The target was a cupin domain-containing protein from Actinomycetes, annotated as an (S)-ureidoglycine aminohydrolase; the sequence used may be just one domain of it. The binding site combined several loops with parts of the adjoining strands, and the binder was a 118-residue nanobody. Nothing here was measured: every structure and outcome was computed.

Target sequence: MTAVHPIPTDARNIAAMTPSAYVTADTLRAGDPKEHEMIHLSSGDEKFTVGSWRAEPYREYIESYPGDEYTRVLEGSVTLTADDGVSHTFGPGDAFTLTKGWRGEYRVDEPLLKQFAIYVP

Starting nanobody: QWQLVESGGGLVQAGGSLRLSCTASGFTLSDYNMGWYRQTAGNEREWVAFISTDGKTEYADSVKGRFTISRDNAKNTVYLQMNSLKPEDTAVYYCAARDPKYRTFEHWGQGTPVTVSS

The two are predicted to dock like this:
Amino acid sequence: MTAVHPIPTDARNIAAMTPSAYVTADTLRAGDPKEHEMIHLSSGDEKFTVGSWRAEPYREYIESYPGDEYTRVLEGSVTLTADDGVSHTFGPGDAFTLTKGWRGEYRVDEPLLKQFAIYVP
Amino acid sequence: QWQLVESGGGLVQAGGSLRLSCTASGFTLSDYNMGWYRQTAGNEREWVAFISTDGKTEYADSVKGRFTISRDNAKNTVYLQMNSLKPEDTAVYYCAARDPKYRTFEHWGQGTPVTVSS
Repeated sequence: MTAVHPIPTDARNIAAMTPSAYVTADTLRAGDPKEHEMIHLSSGDEKFTVGSWRAEPYREYIESYPGDEYTRVLEGSVTLTADDGVSHTFGPGDAFTLTKGWRGEYRVDEPLLKQFAIYVP
Repeated sequence: QWQLVESGGGLVQAGGSLRLSCTASGFTLSDYNMGWYRQTAGNEREWVAFISTDGKTEYADSVKGRFTISRDNAKNTVYLQMNSLKPEDTAVYYCAARDPKYRTFEHWGQGTPVTVSS
């Protein structure tokens, strides 16, 4: 069935979100992300997801990003550093994409709120 | 084929206890972050409890100290022990599984109703 799904303004409110744990013990390098999420859309075949995600400051090393993702940063910052040492930092109002298979450090220095859309083939 | 099946719901008097079970078939539950949610008529599902693949737990403030989530990997089952039940805990309870590697992967059970009488 088709529908219009507004993204509620309380997606910015941690009390309305649920815990998540995409950062695991084997990928975590520093900090404790205390992740929370709100899922706004999950497609029927489960390959496409739109959500909001919060994390406290932390660092992880990602060996292979799981899908093609669009991200809009709403609060805080995220710094992505590839294996060649090139870094990109994004703050509120910025957007970026990551492609499936991306490898590098994902670092949060200020509490992050992002919205994302990810496709996992 | 994979499934999550909740059981253990029912009618209980206030102050009583229930233990809900959620058993997975077709996949290995220990590979997933697991959660319990509940829903009353006319409202959105409310998160209740969470357990990560490495055993970290978290609870909604409304149930903290009264509810305990746990898992038994040998039985491919996650539990919700509900103590000191209140009429406000009346809801349909759902378990859900999320793959920590794939943000898109999520599975829900069909739900088990719990009624707490005053």

Numbering is sequential along each chain. In the starting model, the nanobody's framework W47 and CDR2 residues F50 and E58 lay along the target's T18–A21 loop. N33 in CDR1 hydrogen-bonded to that loop's backbone, and K56 in CDR2 paired with target D32. CDR3 reached target Y22, E37, E46–F48, P66, I118 and V120. Each variant was made from, and compared with, the best design so far, called the template.

## Variant 1: R98K

Predicted binding after R98K was about unchanged. At this CDR3 position, lysine formed a salt bridge to target E37 just as arginine had, which suggested that either positive group would serve. The starting design remained the template.

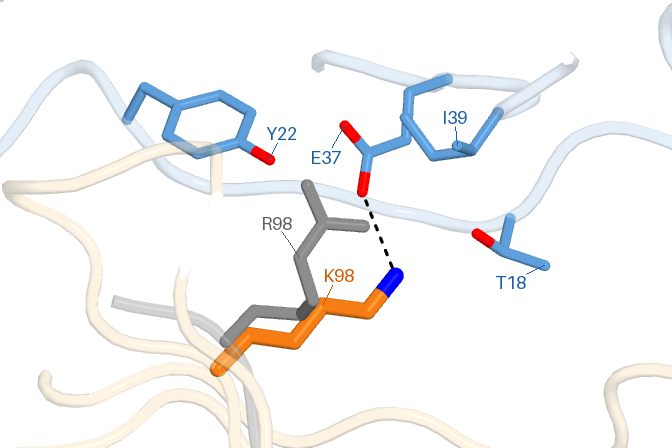
R98K beside target Y22 and E37, with the old side chain gray, the new one orange and target residues blue. Only one of the repeated predictions is pictured each time, with dashes for its possible hydrogen bonds; some don't hold up in repeat predictions, and the text doesn't count them.

## Variant 2: R98Y

With R98Y, the binder was predicted to underperform the template by a wide margin. No reliable pose emerged, so the tyrosine's contacts were unknown. A neutral ring cannot replace the salt bridge to target E37, a plausible reason why it fared so differently from lysine. It was dropped.

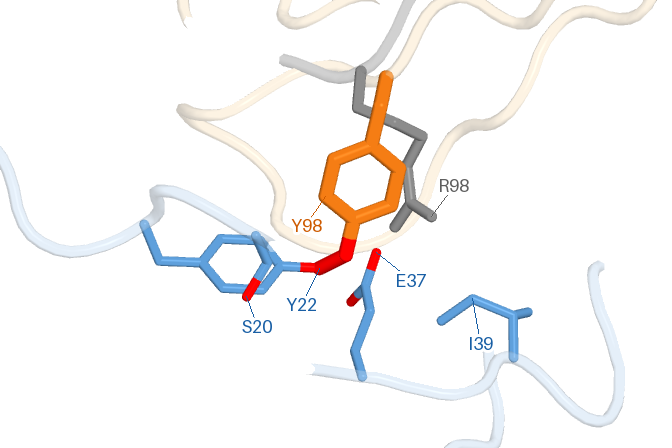
R98Y with target S20, Y22, E37 and I39.

## Variant 3: R98K/D99N/E106Q

Relative to the template, R98K/D99N/E106Q was predicted to bind better. Binder K98 kept the bridge to target E37 and now both packed against and hydrogen-bonded to target Y22, while binder P100 settled onto target T24. The other two CDR3 positions made little contact before or after. Removing their negative charges may have eased repulsion from an acidic site, although no single substitution could be credited. All three were carried forward.

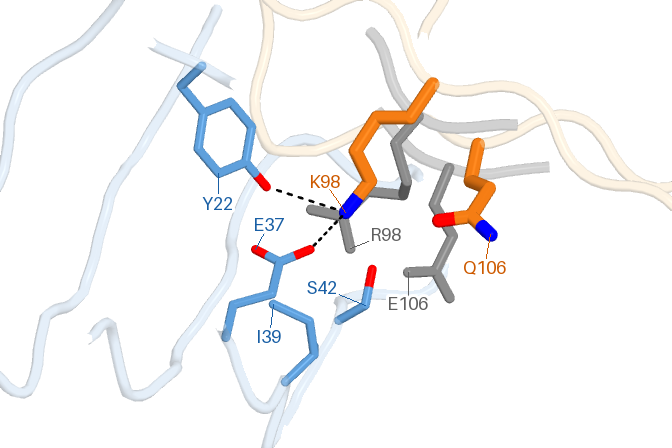
R98K and E106Q with target Y22, E37, I39 and S42.

## Variant 4: K98R/F105P

In the K98R/F105P variant, modelled binding was weaker than in the template. Arginine kept the polar bonds to target Y22 and E37 but lost the packing against Y22. Proline, also in CDR3, lay against target E46 as phenylalanine had, yet its neighbour T104 lost contact with target V120. Proline's restricted backbone may have shifted the loop. Neither substitution was kept.

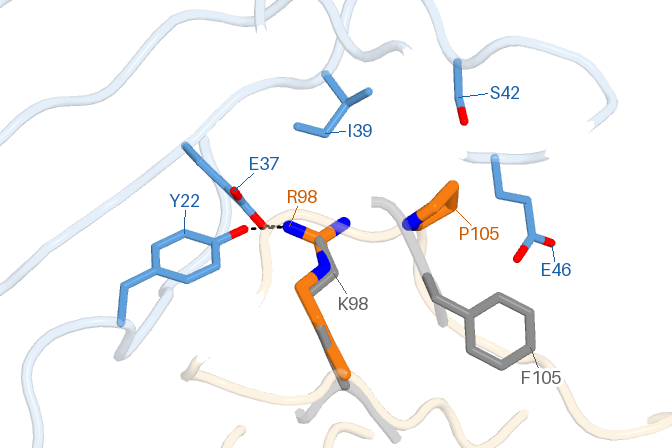
K98R/F105P with target Y22, E37 and E46.

## Variant 5: N33S/F50Q/K56A

N33S/F50Q/K56A was expected to weaken the complex severely. In the template, N33 bonded to the backbone of target A21, F50 covered target P19–A21, and K56 paired with target D32. The substitutions shortened the first side chain, removed the aromatic ring and took away the charge. The variant could not be placed with confidence, nor the damage apportioned, and the template stood.

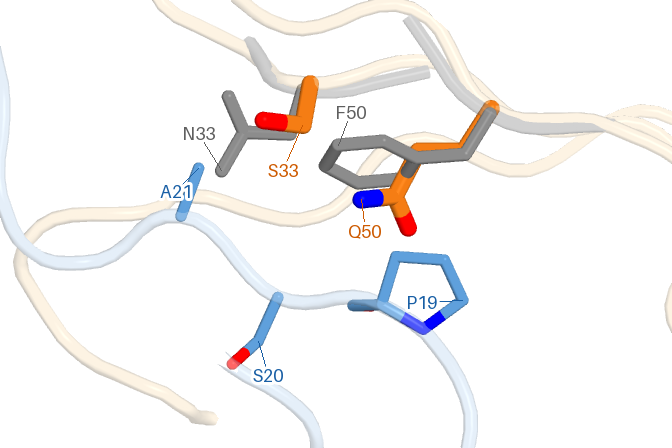
F50Q and N33S, laid onto the template's pose, beside target P19, S20 and A21.

## Variant 6: Y102D

Y102D appeared to improve binding in the model. By this stage the CDR3 tyrosine only grazed target V120, and aspartate did the same, so its own contacts did not explain the gain. Binder T104 picked up packing against target E46, perhaps through a small adjustment of the loop. D102 joined the template.

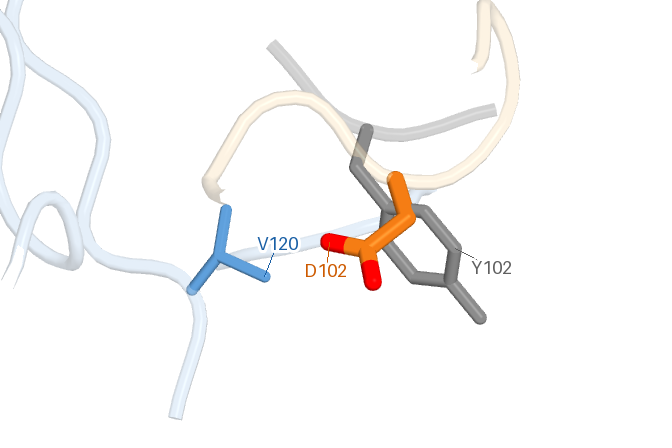
Y102D next to target V120.

## Variant 7: K98R/D102S/R103I

Predicted binding after K98R/D102S/R103I was sharply reduced. In the template, K98 and its fellow CDR3 residue R103 both lay against target Y22, and R103 also formed a salt bridge to target E69; D102 made only marginal contact. Isoleucine could not supply that bridge, but with three substitutions and no dependable pose, the cause stayed open. The set was discarded.

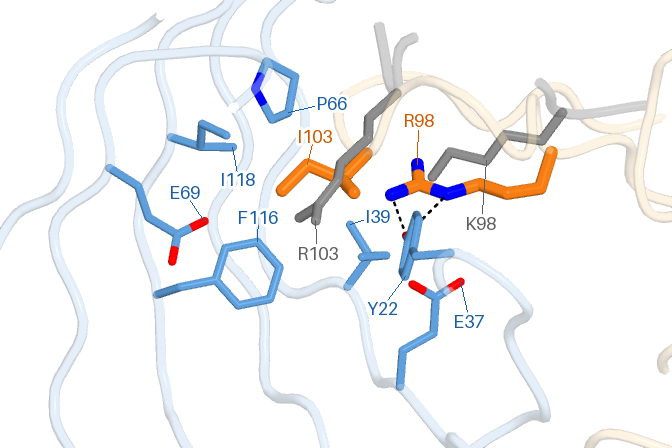
R103I and K98R with target Y22, E37, P66 and E69.

## Variant 8: E58H

With E58H, the binder fell far short of the template in predicted binding. The CDR2 glutamate had packed against target P19 and H36 and hydrogen-bonded to H36. The variant gave no convincing pose and was not retained. Histidine can hydrogen-bond too, but its largely neutral ring probably could not reproduce the carboxylate's charge and geometry.

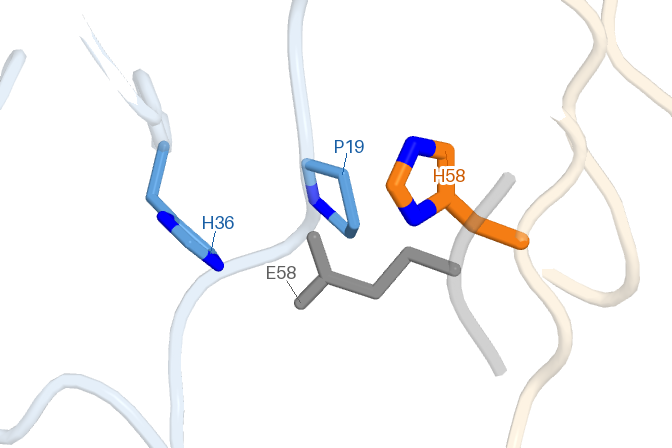
E58H beside target P19 and H36.

## Variant 9: F50V/K101Q/R103Y

Relative to the template, F50V/K101Q/R103Y was predicted to bind far worse. Valine offered less surface than phenylalanine for covering target P19–A21. The two CDR3 substitutions removed the charges that had paired K101 with target D26 and R103 with target E69. Any of these could have mattered, and the pose was too uncertain to reveal new contacts. The template was unchanged.

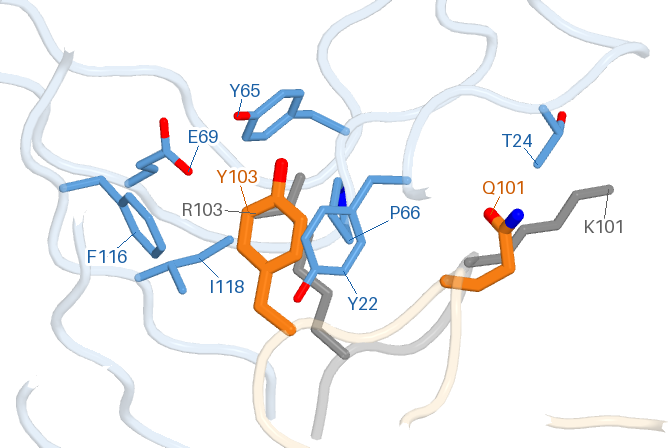
R103Y and K101Q with target Y22, T24, P66 and E69.

## Variant 10: N33I/K98W/P100Y

In the N33I/K98W/P100Y variant, computed binding was much weaker than in the template. Isoleucine lacked the polar group for N33's bond to target A21. Two large aromatics also replaced K98 and P100, which had shared target Y22, with P100 touching target T24 as well. Crowding was plausible, though there was no trustworthy pose to confirm it. None of the three was kept.

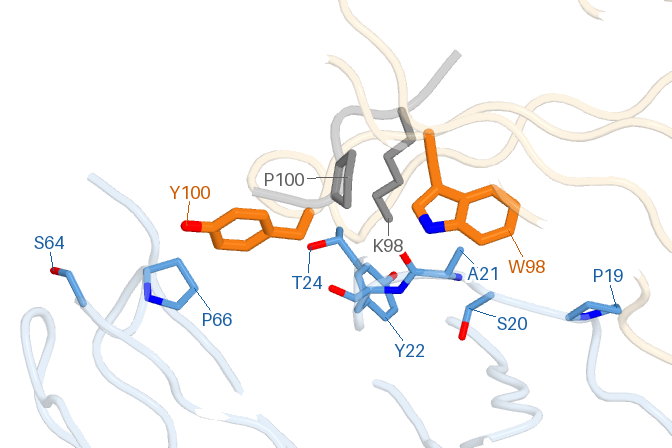
P100Y and K98W with target A21, Y22, T24 and P66.

## Variant 11: F105K

F105K was expected to strengthen the complex. The phenylalanine by now only brushed target E46, whereas lysine packed against it and hydrogen-bonded to the backbone of target V120. A long, flexible chain ending in a positively charged donor seemed well suited to lying beside a glutamate while reaching a backbone carbonyl. K105 was carried forward.

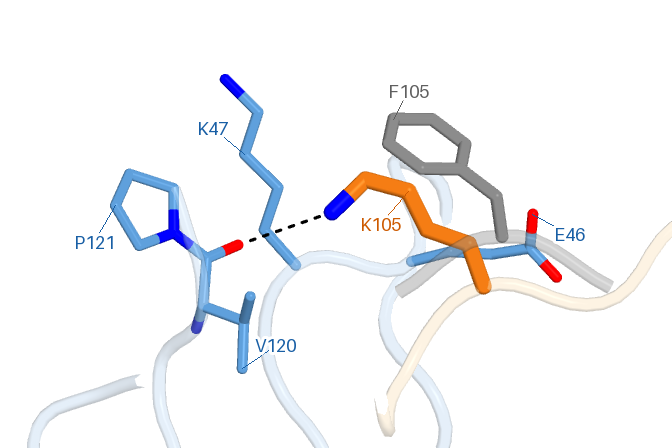
F105K with target E46, K47, V120 and P121.

## Variant 12: S30R/R103P

S30R/R103P appeared to improve modelled binding. Position 30 in CDR1 made no persistent contact with either side chain. R103 had packed against target Y22, Y65 and P66, with polar bonds to Y65 and E69, but sat near the like charge of target K114. Proline gave up those bonds and nestled against target Y22, P66 and V120, while binder K105 gained a hydrogen bond to the backbone of target E46. Reduced repulsion and a stiffer loop may have helped, though the substitutions were not separated. Both entered the template.

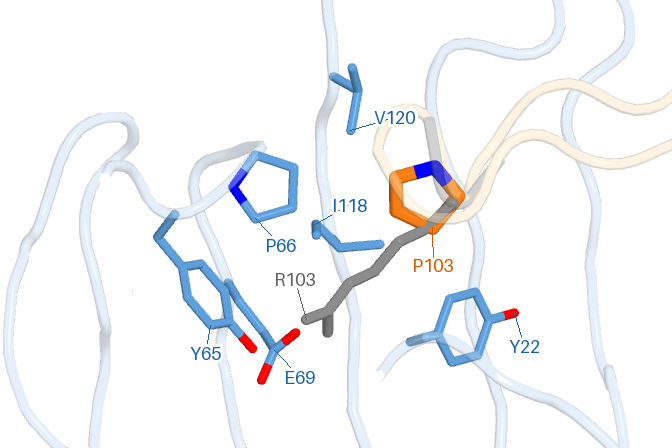
R103P with target Y22, Y65, P66, E69 and V120.

## Variant 13: F50L/D54N

Predicted binding after F50L/D54N was reduced. Leucine still covered target P19 and S20 but no longer reached A21. Asparagine merely touched target A25, whose backbone aspartate had hydrogen-bonded. Binder E58 also lost its hold on target H36, suggesting that the pair loosened CDR2 more widely. Both were set aside.

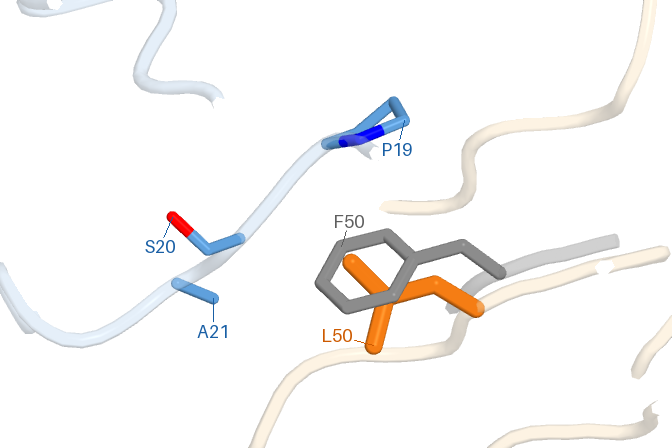
F50L against target P19, S20 and A21.

## Variant 14: T104M

With T104M, the binder was predicted to underperform the template badly. The CDR3 threonine had hydrogen-bonded to the backbone of target E46 and packed against K47, F48, T49 and V120. Methionine retained only T49, reaching instead to target Y22 and I118, and binder P103 and K105 each lost a contact. The longer side chain probably did not fit the niche that threonine filled, and T104 stayed.

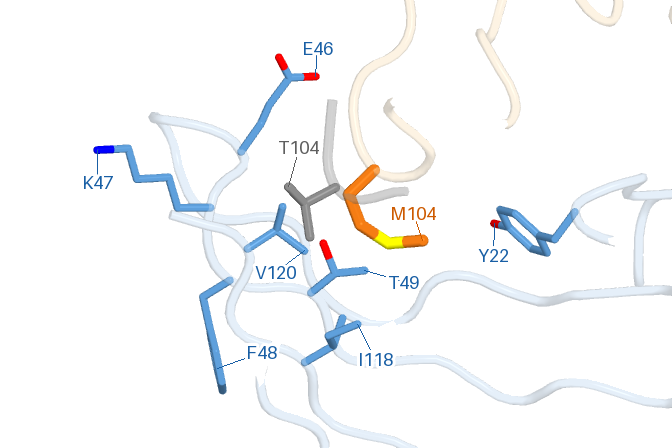
T104M with target Y22, E46–T49, I118 and V120.

## Variant 15: E58F/P100G/K101V

Relative to the template, E58F/P100G/K101V was computed to bind far worse. Phenylalanine could not make the hydrogen bond to target H36, and glycine removed the rigid ring that had rested on target Y22 and T24. K101 had only skimmed target D26 and P66 in this template. No clear pose was found, so the individual effects were unresolved, and the variant was dropped.

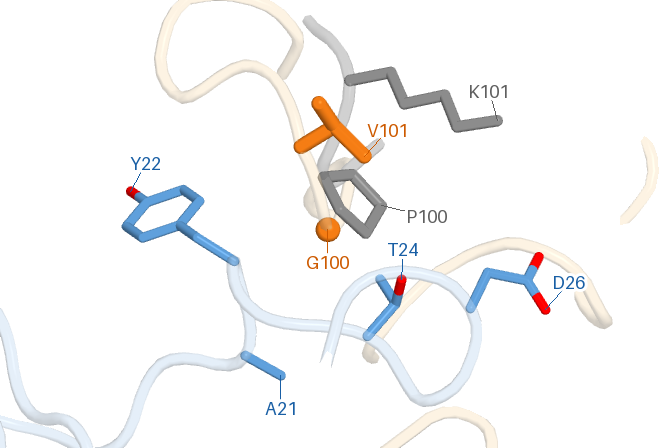
P100G and K101V with target A21, Y22, T24 and D26.

## Variant 16: E58S

In the E58S variant, predicted binding was far weaker than in the template. Serine scarcely reached target P19 and lost H36 altogether, and several CDR3 contacts rearranged. Taken with E58H, this suggested that polarity alone was insufficient and that glutamate's reach and carboxylate both mattered. E58 was retained.

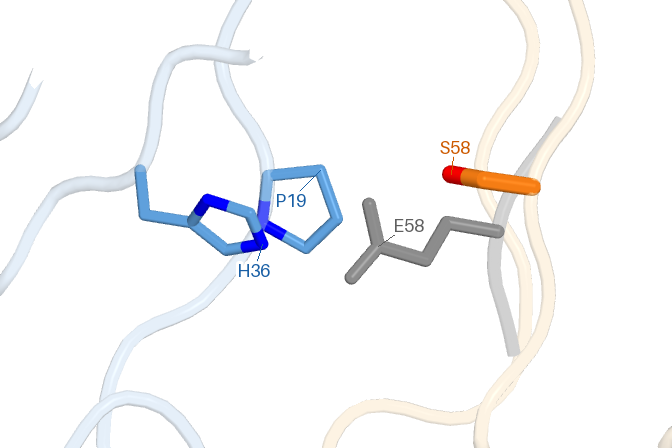
E58S beside target P19 and H36.

## The final design and the target's preferences

The best design was variant 12, predicted to bind far better than the start. It carried S30R/R98K/D99N/Y102D/R103P/F105K/E106Q, and its interface was modelled with confidence.

Final nanobody: QWQLVESGGGLVQAGGSLRLSCTASGFTLRDYNMGWYRQTAGNEREWVAFISTDGKTEYADSVKGRFTISRDNAKNTVYLQMNSLKPEDTAVYYCAAKNPKDPTKQHWGQGTPVTVSS

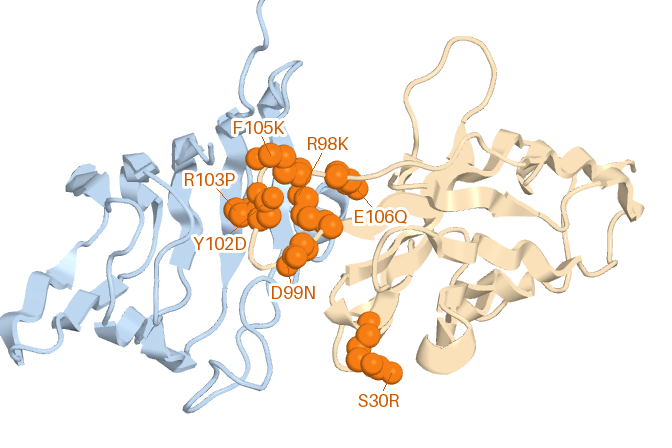
The whole final complex, with the target pale blue, the binder pale orange and side chains that differ from the start as orange spheres.

Around the target's T18–A21 loop and H36, the predictions favored the original binder residues. The clearest case was glutamate at 58, where every replacement was strongly disfavored. A broad aromatic at 50, hydrogen-bonding N33 and D54, and a positive K56 opposite target D32 also looked worth keeping, although they were changed only in combinations. W47 packed here too but was never varied.

In CDR3, the predictions favored a positive residue at 98 facing target E37, a small polar threonine at 104 against target E46–T49, and lysine at 105 to reach the target's backbone. Compact prolines at 100 and 103 packed against target Y22 in the best design, with neutral amides at 99 and 106, though none of these was tested alone. Aspartate was preferred over tyrosine at 102 despite making little contact. The models argued most directly against an aromatic at 98, a long methionine at 104, and giving up the carboxylate at 58.